Researcher: The target is a type II toxin-antitoxin system RelE/ParE family toxin from Cytophagales.

Target sequence: MALQIIWTDEAKEEFRQTVAYLLDAFGDEVTEKHTDKLYHTLETLSQMPFIGKRHAEVPAIRQQVVRPYTVVCYTVVEEFLVVVNLKDSRKGGR

Starting antibody Fv, numbered sequentially along each chain: VH: QVQLQESGPGLVKPSETLSVTCTVSGGSITGRLYAWGWIRQPPGKGLEWIGSIHPILGTNYNPSLKSRVTISVDTSKNQFSLKLSSVTAADTAVYYCARARMFFESGEDGGYYREFDHWGQGTLVTVSS VL: DIQMTQSPSTLSASVGDSVTITCRASQSISNYLAWYQQKPGKAPKLLIYKASKLQSGVPSRFSGSGSGTEFTLTISSLQPDDFATYYCQQGSMSSVTFGQGTKLEIK

The predicted pose of the binder on its target:
Amino acid sequence: MALQIIWTDEAKEEFRQTVAYLLDAFGDEVTEKHTDKLYHTLETLSQMPFIGKRHAEVPAIRQQVVRPYTVVCYTVVEEFLVVVNLKDSRKGGR
Amino acid sequence: QVQLQESGPGLVKPSETLSVTCTVSGGSITGRLYAWGWIRQPPGKGLEWIGSIHPILGTNYNPSLKSRVTISVDTSKNQFSLKLSSVTAADTAVYYCARARMFFESGEDGGYYREFDHWGQGTLVTVSS
Amino acid sequence: DIQMTQSPSTLSASVGDSVTITCRASQSISNYLAWYQQKPGKAPKLLIYKASKLQSGVPSRFSGSGSGTEFTLTISSLQPDDFATYYCQQGSMSSVTFGQGTKLEIK
Repeated sequence: MALQIIWTDEAKEEFRQTVAYLLDAFGDEVTEKHTDKLYHTLETLSQMPFIGKRHAEVPAIRQQVVRPYTVVCYTVVEEFLVVVNLKDSRKGGR
Repeated sequence: QVQLQESGPGLVKPSETLSVTCTVSGGSITGRLYAWGWIRQPPGKGLEWIGSIHPILGTNYNPSLKSRVTISVDTSKNQFSLKLSSVTAADTAVYYCARARMFFESGEDGGYYREFDHWGQGTLVTVSS
Repeated sequence: DIQMTQSPSTLSASVGDSVTITCRASQSISNYLAWYQQKPGKAPKLLIYKASKLQSGVPSRFSGSGSGTEFTLTISSLQPDDFATYYCQQGSMSSVTFGQGTKLEIK
């Protein structure tokens, strides 16, 4: 029943930028913990995709906060959970 | 301590598909700061990177082999595998699996880099009729 | 396509000598260069990462320097265990390439 997770090129680039920032700012341990939390959150969403809150401007997009640094923006297309963006949670969802 | 172990067929006939599997122990292949790669070495020759896979960033293949290469992951077995199609004698080599520590550059022009910090012992695959 | 060229291809030296192996990239790779040691019948072993940083467990007689396109591995006060083949490697997003290798032989 779990959806297959796929990432847009934009989301992959945002993952790279997030990891680079976290490594520079906080080091390996914090970064590994955050990326593990992100992975766990995506697994949960793949099983229960409609628990994320609807995006205010694009209702087909849903959002899930991964504290303290990341908001996952995603949508469901057929059997796929599509990660469309990762945003900095401190920038108000941009 | 992370350990990697290759398992392969030993002998493959020309034109068939070479398949090698790497079993990872002492750590998970779903770690997001690492990529998992295949490198080969023909007898008496240098090292040639075949490709690598990252759980989020996806696969990346040596352009010279790209049309014949597939790398895949089986997370339930903590394994990743190489398939190389349409083999010839030139594909005879020791096949290594390895873990790449990744370095991520900041900024919009940044990228990432891979440097291999753990290697399997290697498995010889001979292509012969 | 980033080509990595090592020199020399073969190097003869005695225990106690200091040697330098060079690696040139066909385009800039900043400082993202690794050096590996390989002994016959064994897998490569990472010695130096990010051009100059010593991997854990590697003796301090190994050192790396360089950035951009020109890189060196220096082994001071050679020990018997150091006679092996050495490879440089770049691992940029587009591809990973190794140098052709430098065989360090006992004189």

Modeller: Every structure and every verdict on binding here comes from computation, with nothing measured.

Researcher: What does heavy G111F do? Gly111, in CDR-H3, only grazes the target's Arg16.

Modeller: It is predicted to weaken binding sharply, and no reliable pose emerges. The loop may need glycine's flexibility or lack room for a ring.

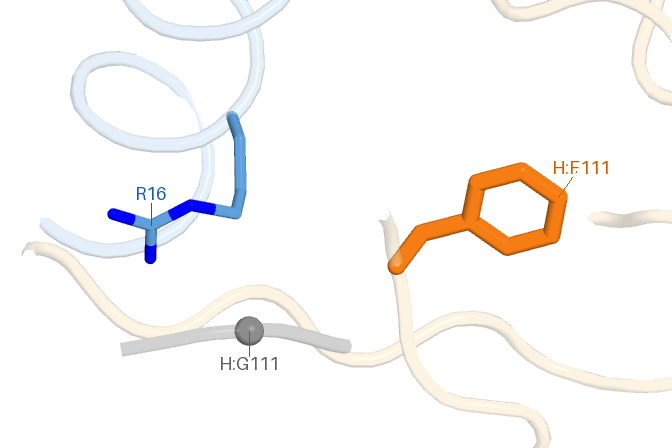
Heavy G111F overlaid on the parent pose near Arg16, with the old side chain gray, the new one orange and target residues blue. Each close-up shows one of several predicted models, with close polar atoms joined by dashes; the text counts only contacts that most of the models share.

Researcher: And heavy E105I? Glu105 makes a backbone hydrogen bond to the target's Arg16.

Modeller: Predicted binding is essentially unchanged, so the parent sequence stays. Ile105 keeps that bond, which suggests the glutamate's charge adds little.

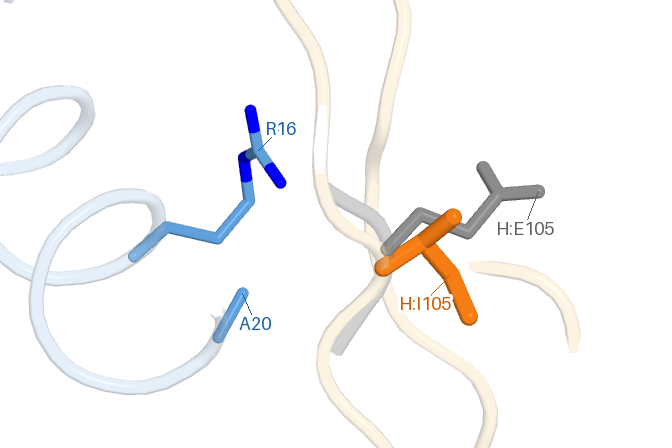
Heavy E105I beside target Arg16 and Ala20.

Researcher: Take heavy L57S+F104H. Leu57, in CDR-H2, rests against the target's Lys12 and Phe15, and Phe104 against its Arg16, Val19 and Ala20.

Modeller: This candidate is far less likely to bind, by the model, and has no dependable pose. Both substitutions make hydrophobic contact residues more polar, so either could be responsible.

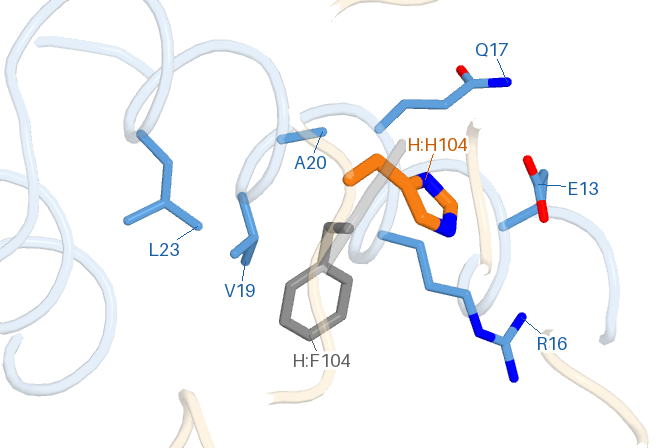
Heavy F104H with target Arg16, Val19, Ala20 and Leu23.

Researcher: What about heavy R101K+E105H? Arg101 forms a salt bridge with the target's Asp28, and Glu105 has its backbone bond to Arg16.

Modeller: The pair is predicted to weaken binding. Lys101 keeps the bridge, but His105 only brushes Ala20. Heavy positions 105 and 107 both lose their backbone bonds to Arg16, which may outweigh new packing against it by heavy Leu57 and Tyr112.

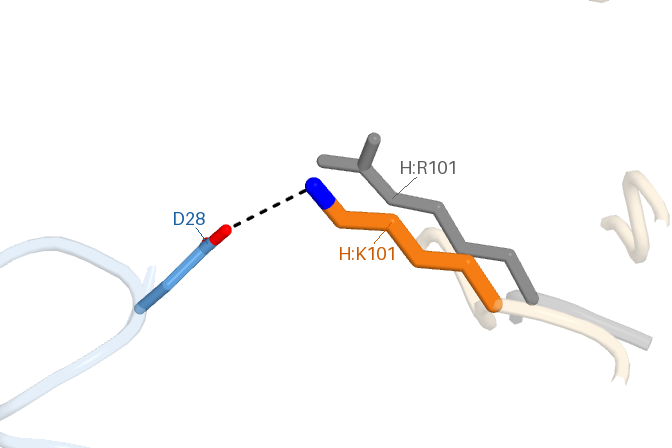
Heavy R101K beside target Asp28.

Researcher: How does heavy T30K fare? Thr30, in CDR-H1, lies against the target's Tyr39.

Modeller: The model makes it much less likely to bind and cannot place it with confidence. A long, charged lysine may fit poorly where a compact threonine meets the ring.

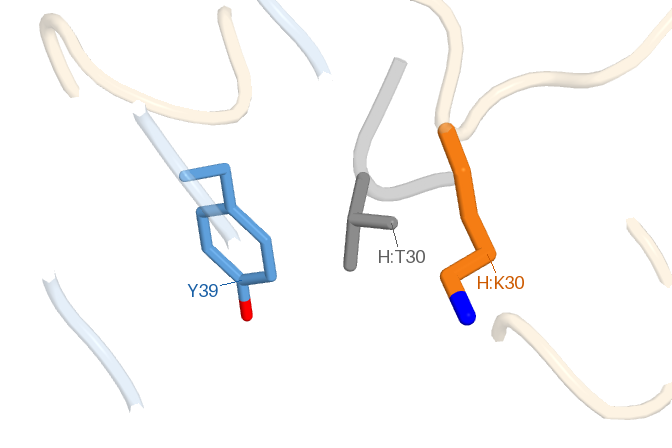
Heavy T30K beside target Tyr39.

Researcher: Consider heavy G31R+I56V. Gly31 has no consistent target contact, while Ile56 touches the target's Trp7 and Phe15.

Modeller: Together they are predicted to strengthen binding greatly, and this becomes the parent sequence. Arg31 forms a salt bridge with the target's Glu32, and the smaller Val56 keeps both aromatic contacts. The added charge pair is a plausible reason, though neither substitution is tested alone.

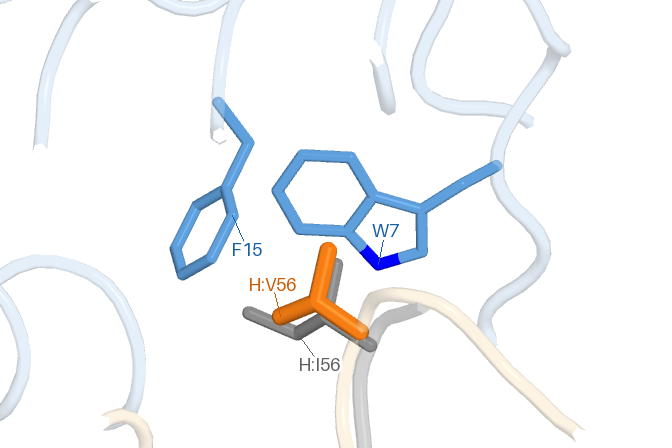
Heavy I56V with target Trp7 and Phe15.

Researcher: What happens with heavy L57F? In this parent sequence, Leu57 touches only the target's Lys12.

Modeller: Binding is predicted to weaken considerably. Phe57 reaches both Lys12 and Phe15, and heavy Leu33 picks up the target's Thr31. However, heavy Phe104 loses the target's Leu23, and heavy Gly110 loses its backbone bond to Arg16. The ring may nudge the antibody enough to disturb CDR-H3.

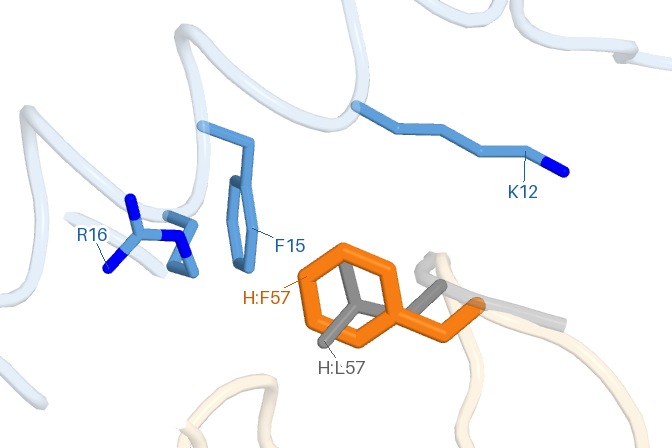
Heavy L57F with target Lys12, Phe15 and Arg16.

Researcher: And heavy V56F+G107Q? Val56 sits against the target's Trp7 and Phe15, and Gly107 has a backbone hydrogen bond to its Arg16.

Modeller: By the model, the candidate is far less likely to bind, with no trustworthy pose. Phenylalanine could crowd the aromatic patch, or glutamine could distort the loop.

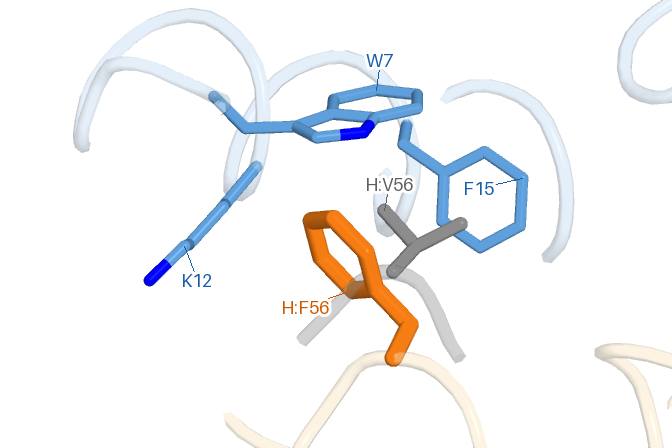
Heavy V56F with target Trp7, Lys12 and Phe15.

Researcher: What of heavy R31Y+F104L? Arg31 pairs with the target's Glu32, and Phe104 now covers its Arg16, Val19, Ala20 and Leu23.

Modeller: They are predicted to weaken binding severely, leaving the pose uncertain. Tyrosine cannot form the salt bridge and leucine offers the helix less surface, but their effects cannot be separated.

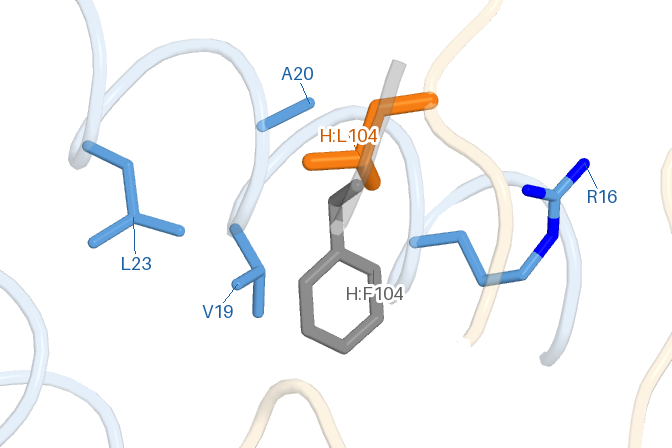
Heavy F104L with target Arg16, Val19, Ala20 and Leu23.

Researcher: Take heavy L57Y+S106A. Leu57 contacts the target's Lys12, and Ser106 hydrogen-bonds to its Asp24.

Modeller: Binding becomes much less likely, by the model, which finds no convincing pose. Alanine lacks serine's hydroxyl, and tyrosine puts a ring where phenylalanine already fares badly.

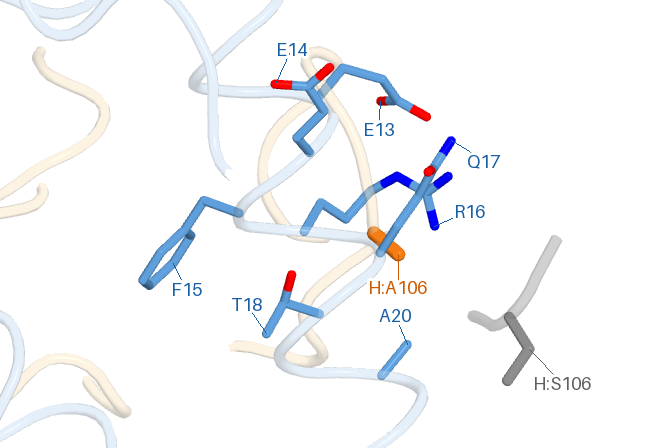
Heavy S106A overlaid on the parent pose near target Arg16, Gln17 and Ala20.

Researcher: How about heavy L57N alone, at that same contact with Lys12?

Modeller: It is predicted to weaken binding greatly. The antibody takes a different pose, in which Asn57 has no stable contact. Asparagine is close to leucine in size, so hydrophobic character probably matters in this parent sequence.

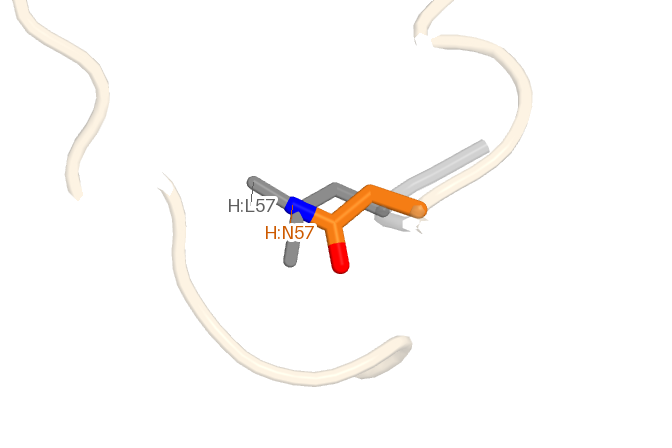
Heavy L57N with the parent overlaid on the candidate's pose and no target residues drawn.

Researcher: And heavy G110L+G111A? Gly110 makes a backbone hydrogen bond to the target's Arg16, which Gly111 just skims.

Modeller: This candidate is far less likely to bind, by the model, and its placement is unresolved. Glycine permits backbone angles that other residues resist, and the loop may need them to wrap around Arg16.

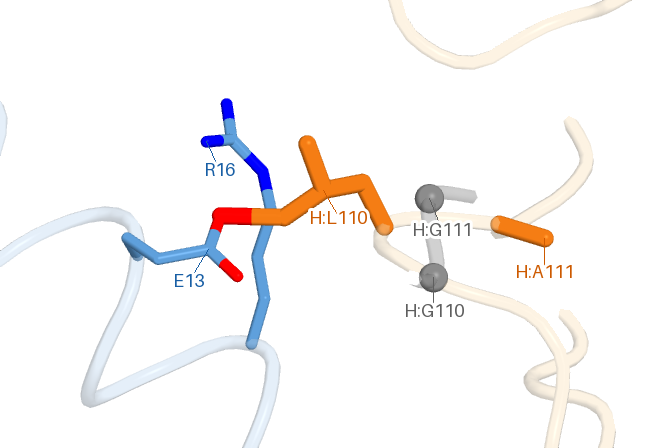
Heavy G110L+G111A near target Glu13 and Arg16.

Researcher: What does heavy V56Y do, where valine meets the target's Trp7 and Phe15?

Modeller: On its own it is predicted to weaken binding drastically, with no credible pose. The site accepts isoleucine and valine, so an aromatic ring is probably too bulky.

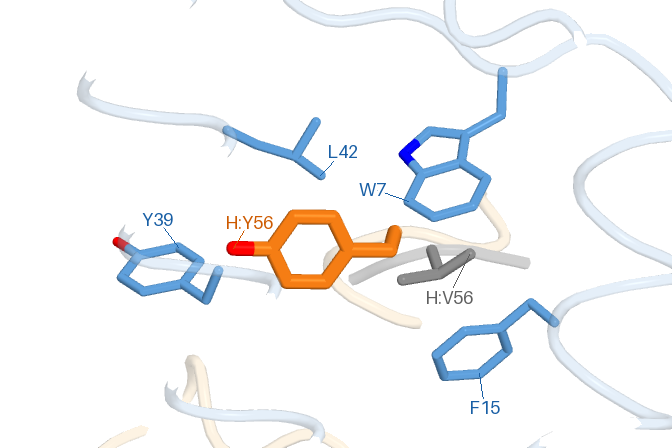
Heavy V56Y overlaid on the parent pose near target Trp7, Phe15, Tyr39 and Leu42.

Researcher: Consider heavy V56T+S106N, changing that same valine and the serine bonded to the target's Asp24.

Modeller: The model rates it much less likely to bind and settles on no pose. Threonine keeps valine's shape but brings a hydroxyl to a hydrophobic patch, while asparagine changes the reach toward Asp24. Either might be costly.

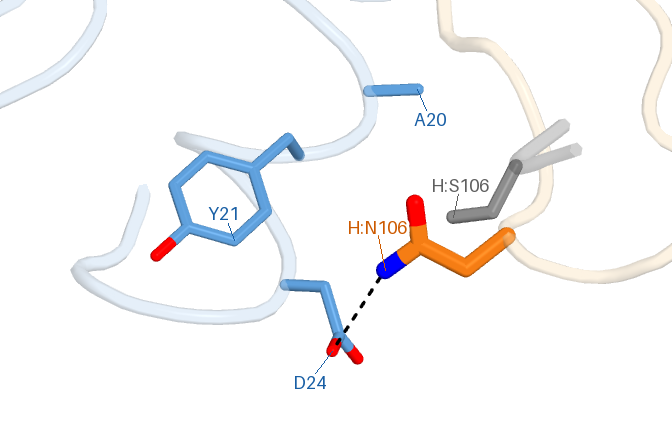
Heavy S106N with target Ala20, Tyr21 and Asp24.

Researcher: What about heavy L57S+F104Y? Leu57 touches the target's Lys12, and Phe104 spans its helix from Arg16 to Leu23.

Modeller: Binding is predicted to weaken steeply, and no firm pose results. Serine resembles the unfavorable asparagine at 57 in being polar, so this says little about tyrosine at 104.

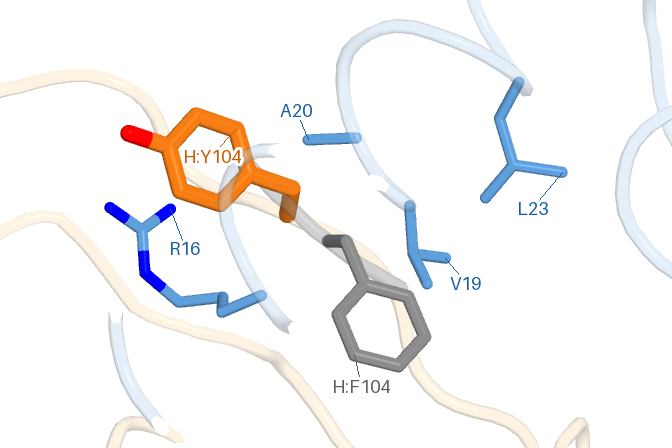
Heavy F104Y overlaid on the parent pose with target Arg16, Val19, Ala20 and Leu23.

Researcher: And heavy L57Y+E108P? Besides Leu57 at the target's Lys12, that changes Glu108, which lightly touches its Glu13, Arg16 and Gln17.

Modeller: The pair is far less likely to bind, by the model, and lacks a reliable pose. Proline may constrain CDR-H3, though the ring at 57 could be enough.

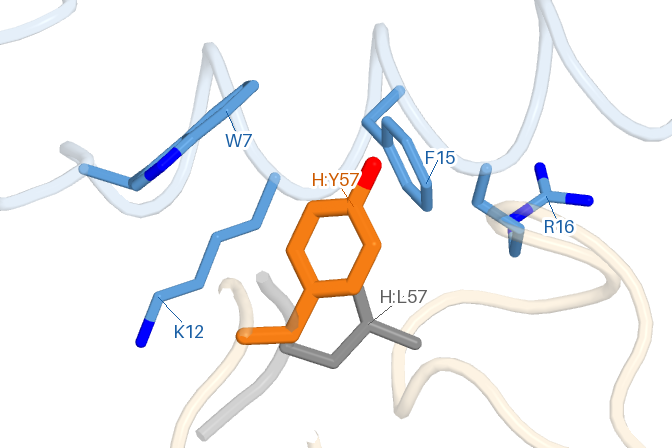
Heavy L57Y overlaid on the parent pose near target Trp7, Lys12, Phe15 and Arg16.

Researcher: How does heavy R32L fare? Arg32 lies against the target's Phe15, Thr35 and Tyr39.

Modeller: It is predicted to strengthen binding greatly and is carried forward. Leu32 keeps those contacts and adds the target's Leu38. Heavy Arg31 gains a salt bridge to Asp36, heavy Leu33 meets Thr31, and heavy Tyr34 hydrogen-bonds to Glu32, although heavy Leu57 leaves Lys12. Arg32 has its own bridge to Asp36 in the starting design but not in the parent sequence, so leucine probably suits this largely hydrophobic site at little cost.

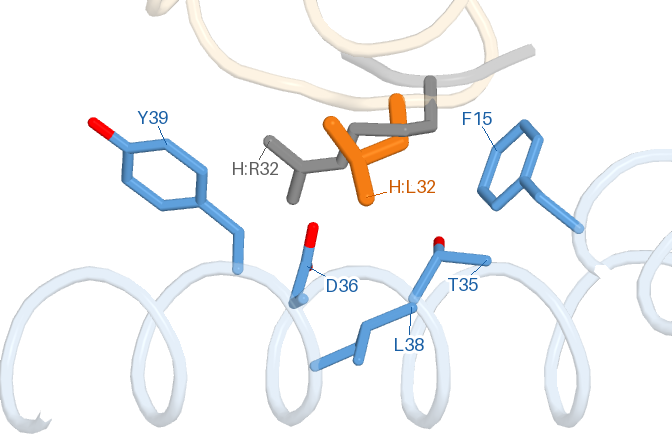
Heavy R32L with target Phe15, Thr35, Asp36, Leu38 and Tyr39.

Researcher: Which candidate is best overall?

Modeller: The one with heavy G31R+R32L+I56V and an unchanged light chain. Its modelled interface is confident, and it is far more likely to bind than the starting design, by the model.

Final sequences: VH: QVQLQESGPGLVKPSETLSVTCTVSGGSITRLLYAWGWIRQPPGKGLEWIGSIHPVLGTNYNPSLKSRVTISVDTSKNQFSLKLSSVTAADTAVYYCARARMFFESGEDGGYYREFDHWGQGTLVTVSS VL: DIQMTQSPSTLSASVGDSVTITCRASQSISNYLAWYQQKPGKAPKLLIYKASKLQSGVPSRFSGSGSGTEFTLTISSLQPDDFATYYCQQGSMSSVTFGQGTKLEIK

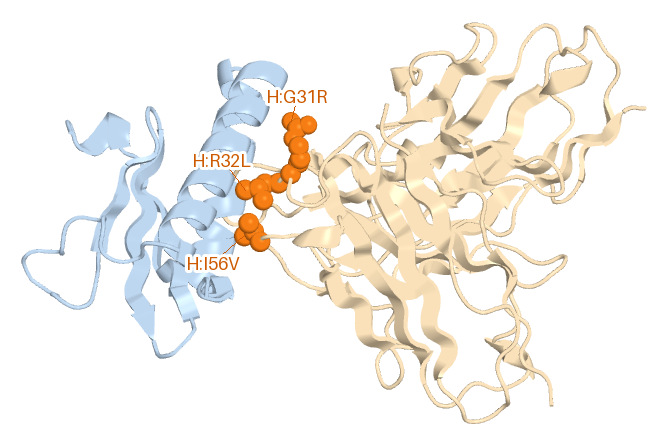
The final complex, with the target pale blue, the antibody pale orange and side chains that differ from the start as orange spheres.

Researcher: What does this target want from a binder?

Modeller: The predictions favor hydrophobic contact centered on the target's Phe15, with polar contacts around it, all from the heavy chain. In CDR-H1, that means leucine at 32 against Phe15, Leu38 and Tyr39, compact Thr30 at Tyr39, and arginine at 31 for the acidic Glu32 and Asp36, supported by Leu33 and Tyr34. In CDR-H2, His54 meets Phe15, and a modest aliphatic side chain at 56 suits Trp7 and Phe15. In CDR-H3, Phe104 covers the helix around Val19 and Ala20, while positions 105, 107 and 110 hold Arg16 through backbone bonds.

They disfavor lysine at heavy 30, bulky rings at 56, and aromatic or polar replacements for Leu57, though that leucine has no steady contact in the final design. They also favor keeping Phe104, Ser106 and the glycines at 107, 110 and 111, but of these only Gly111 is ever changed alone.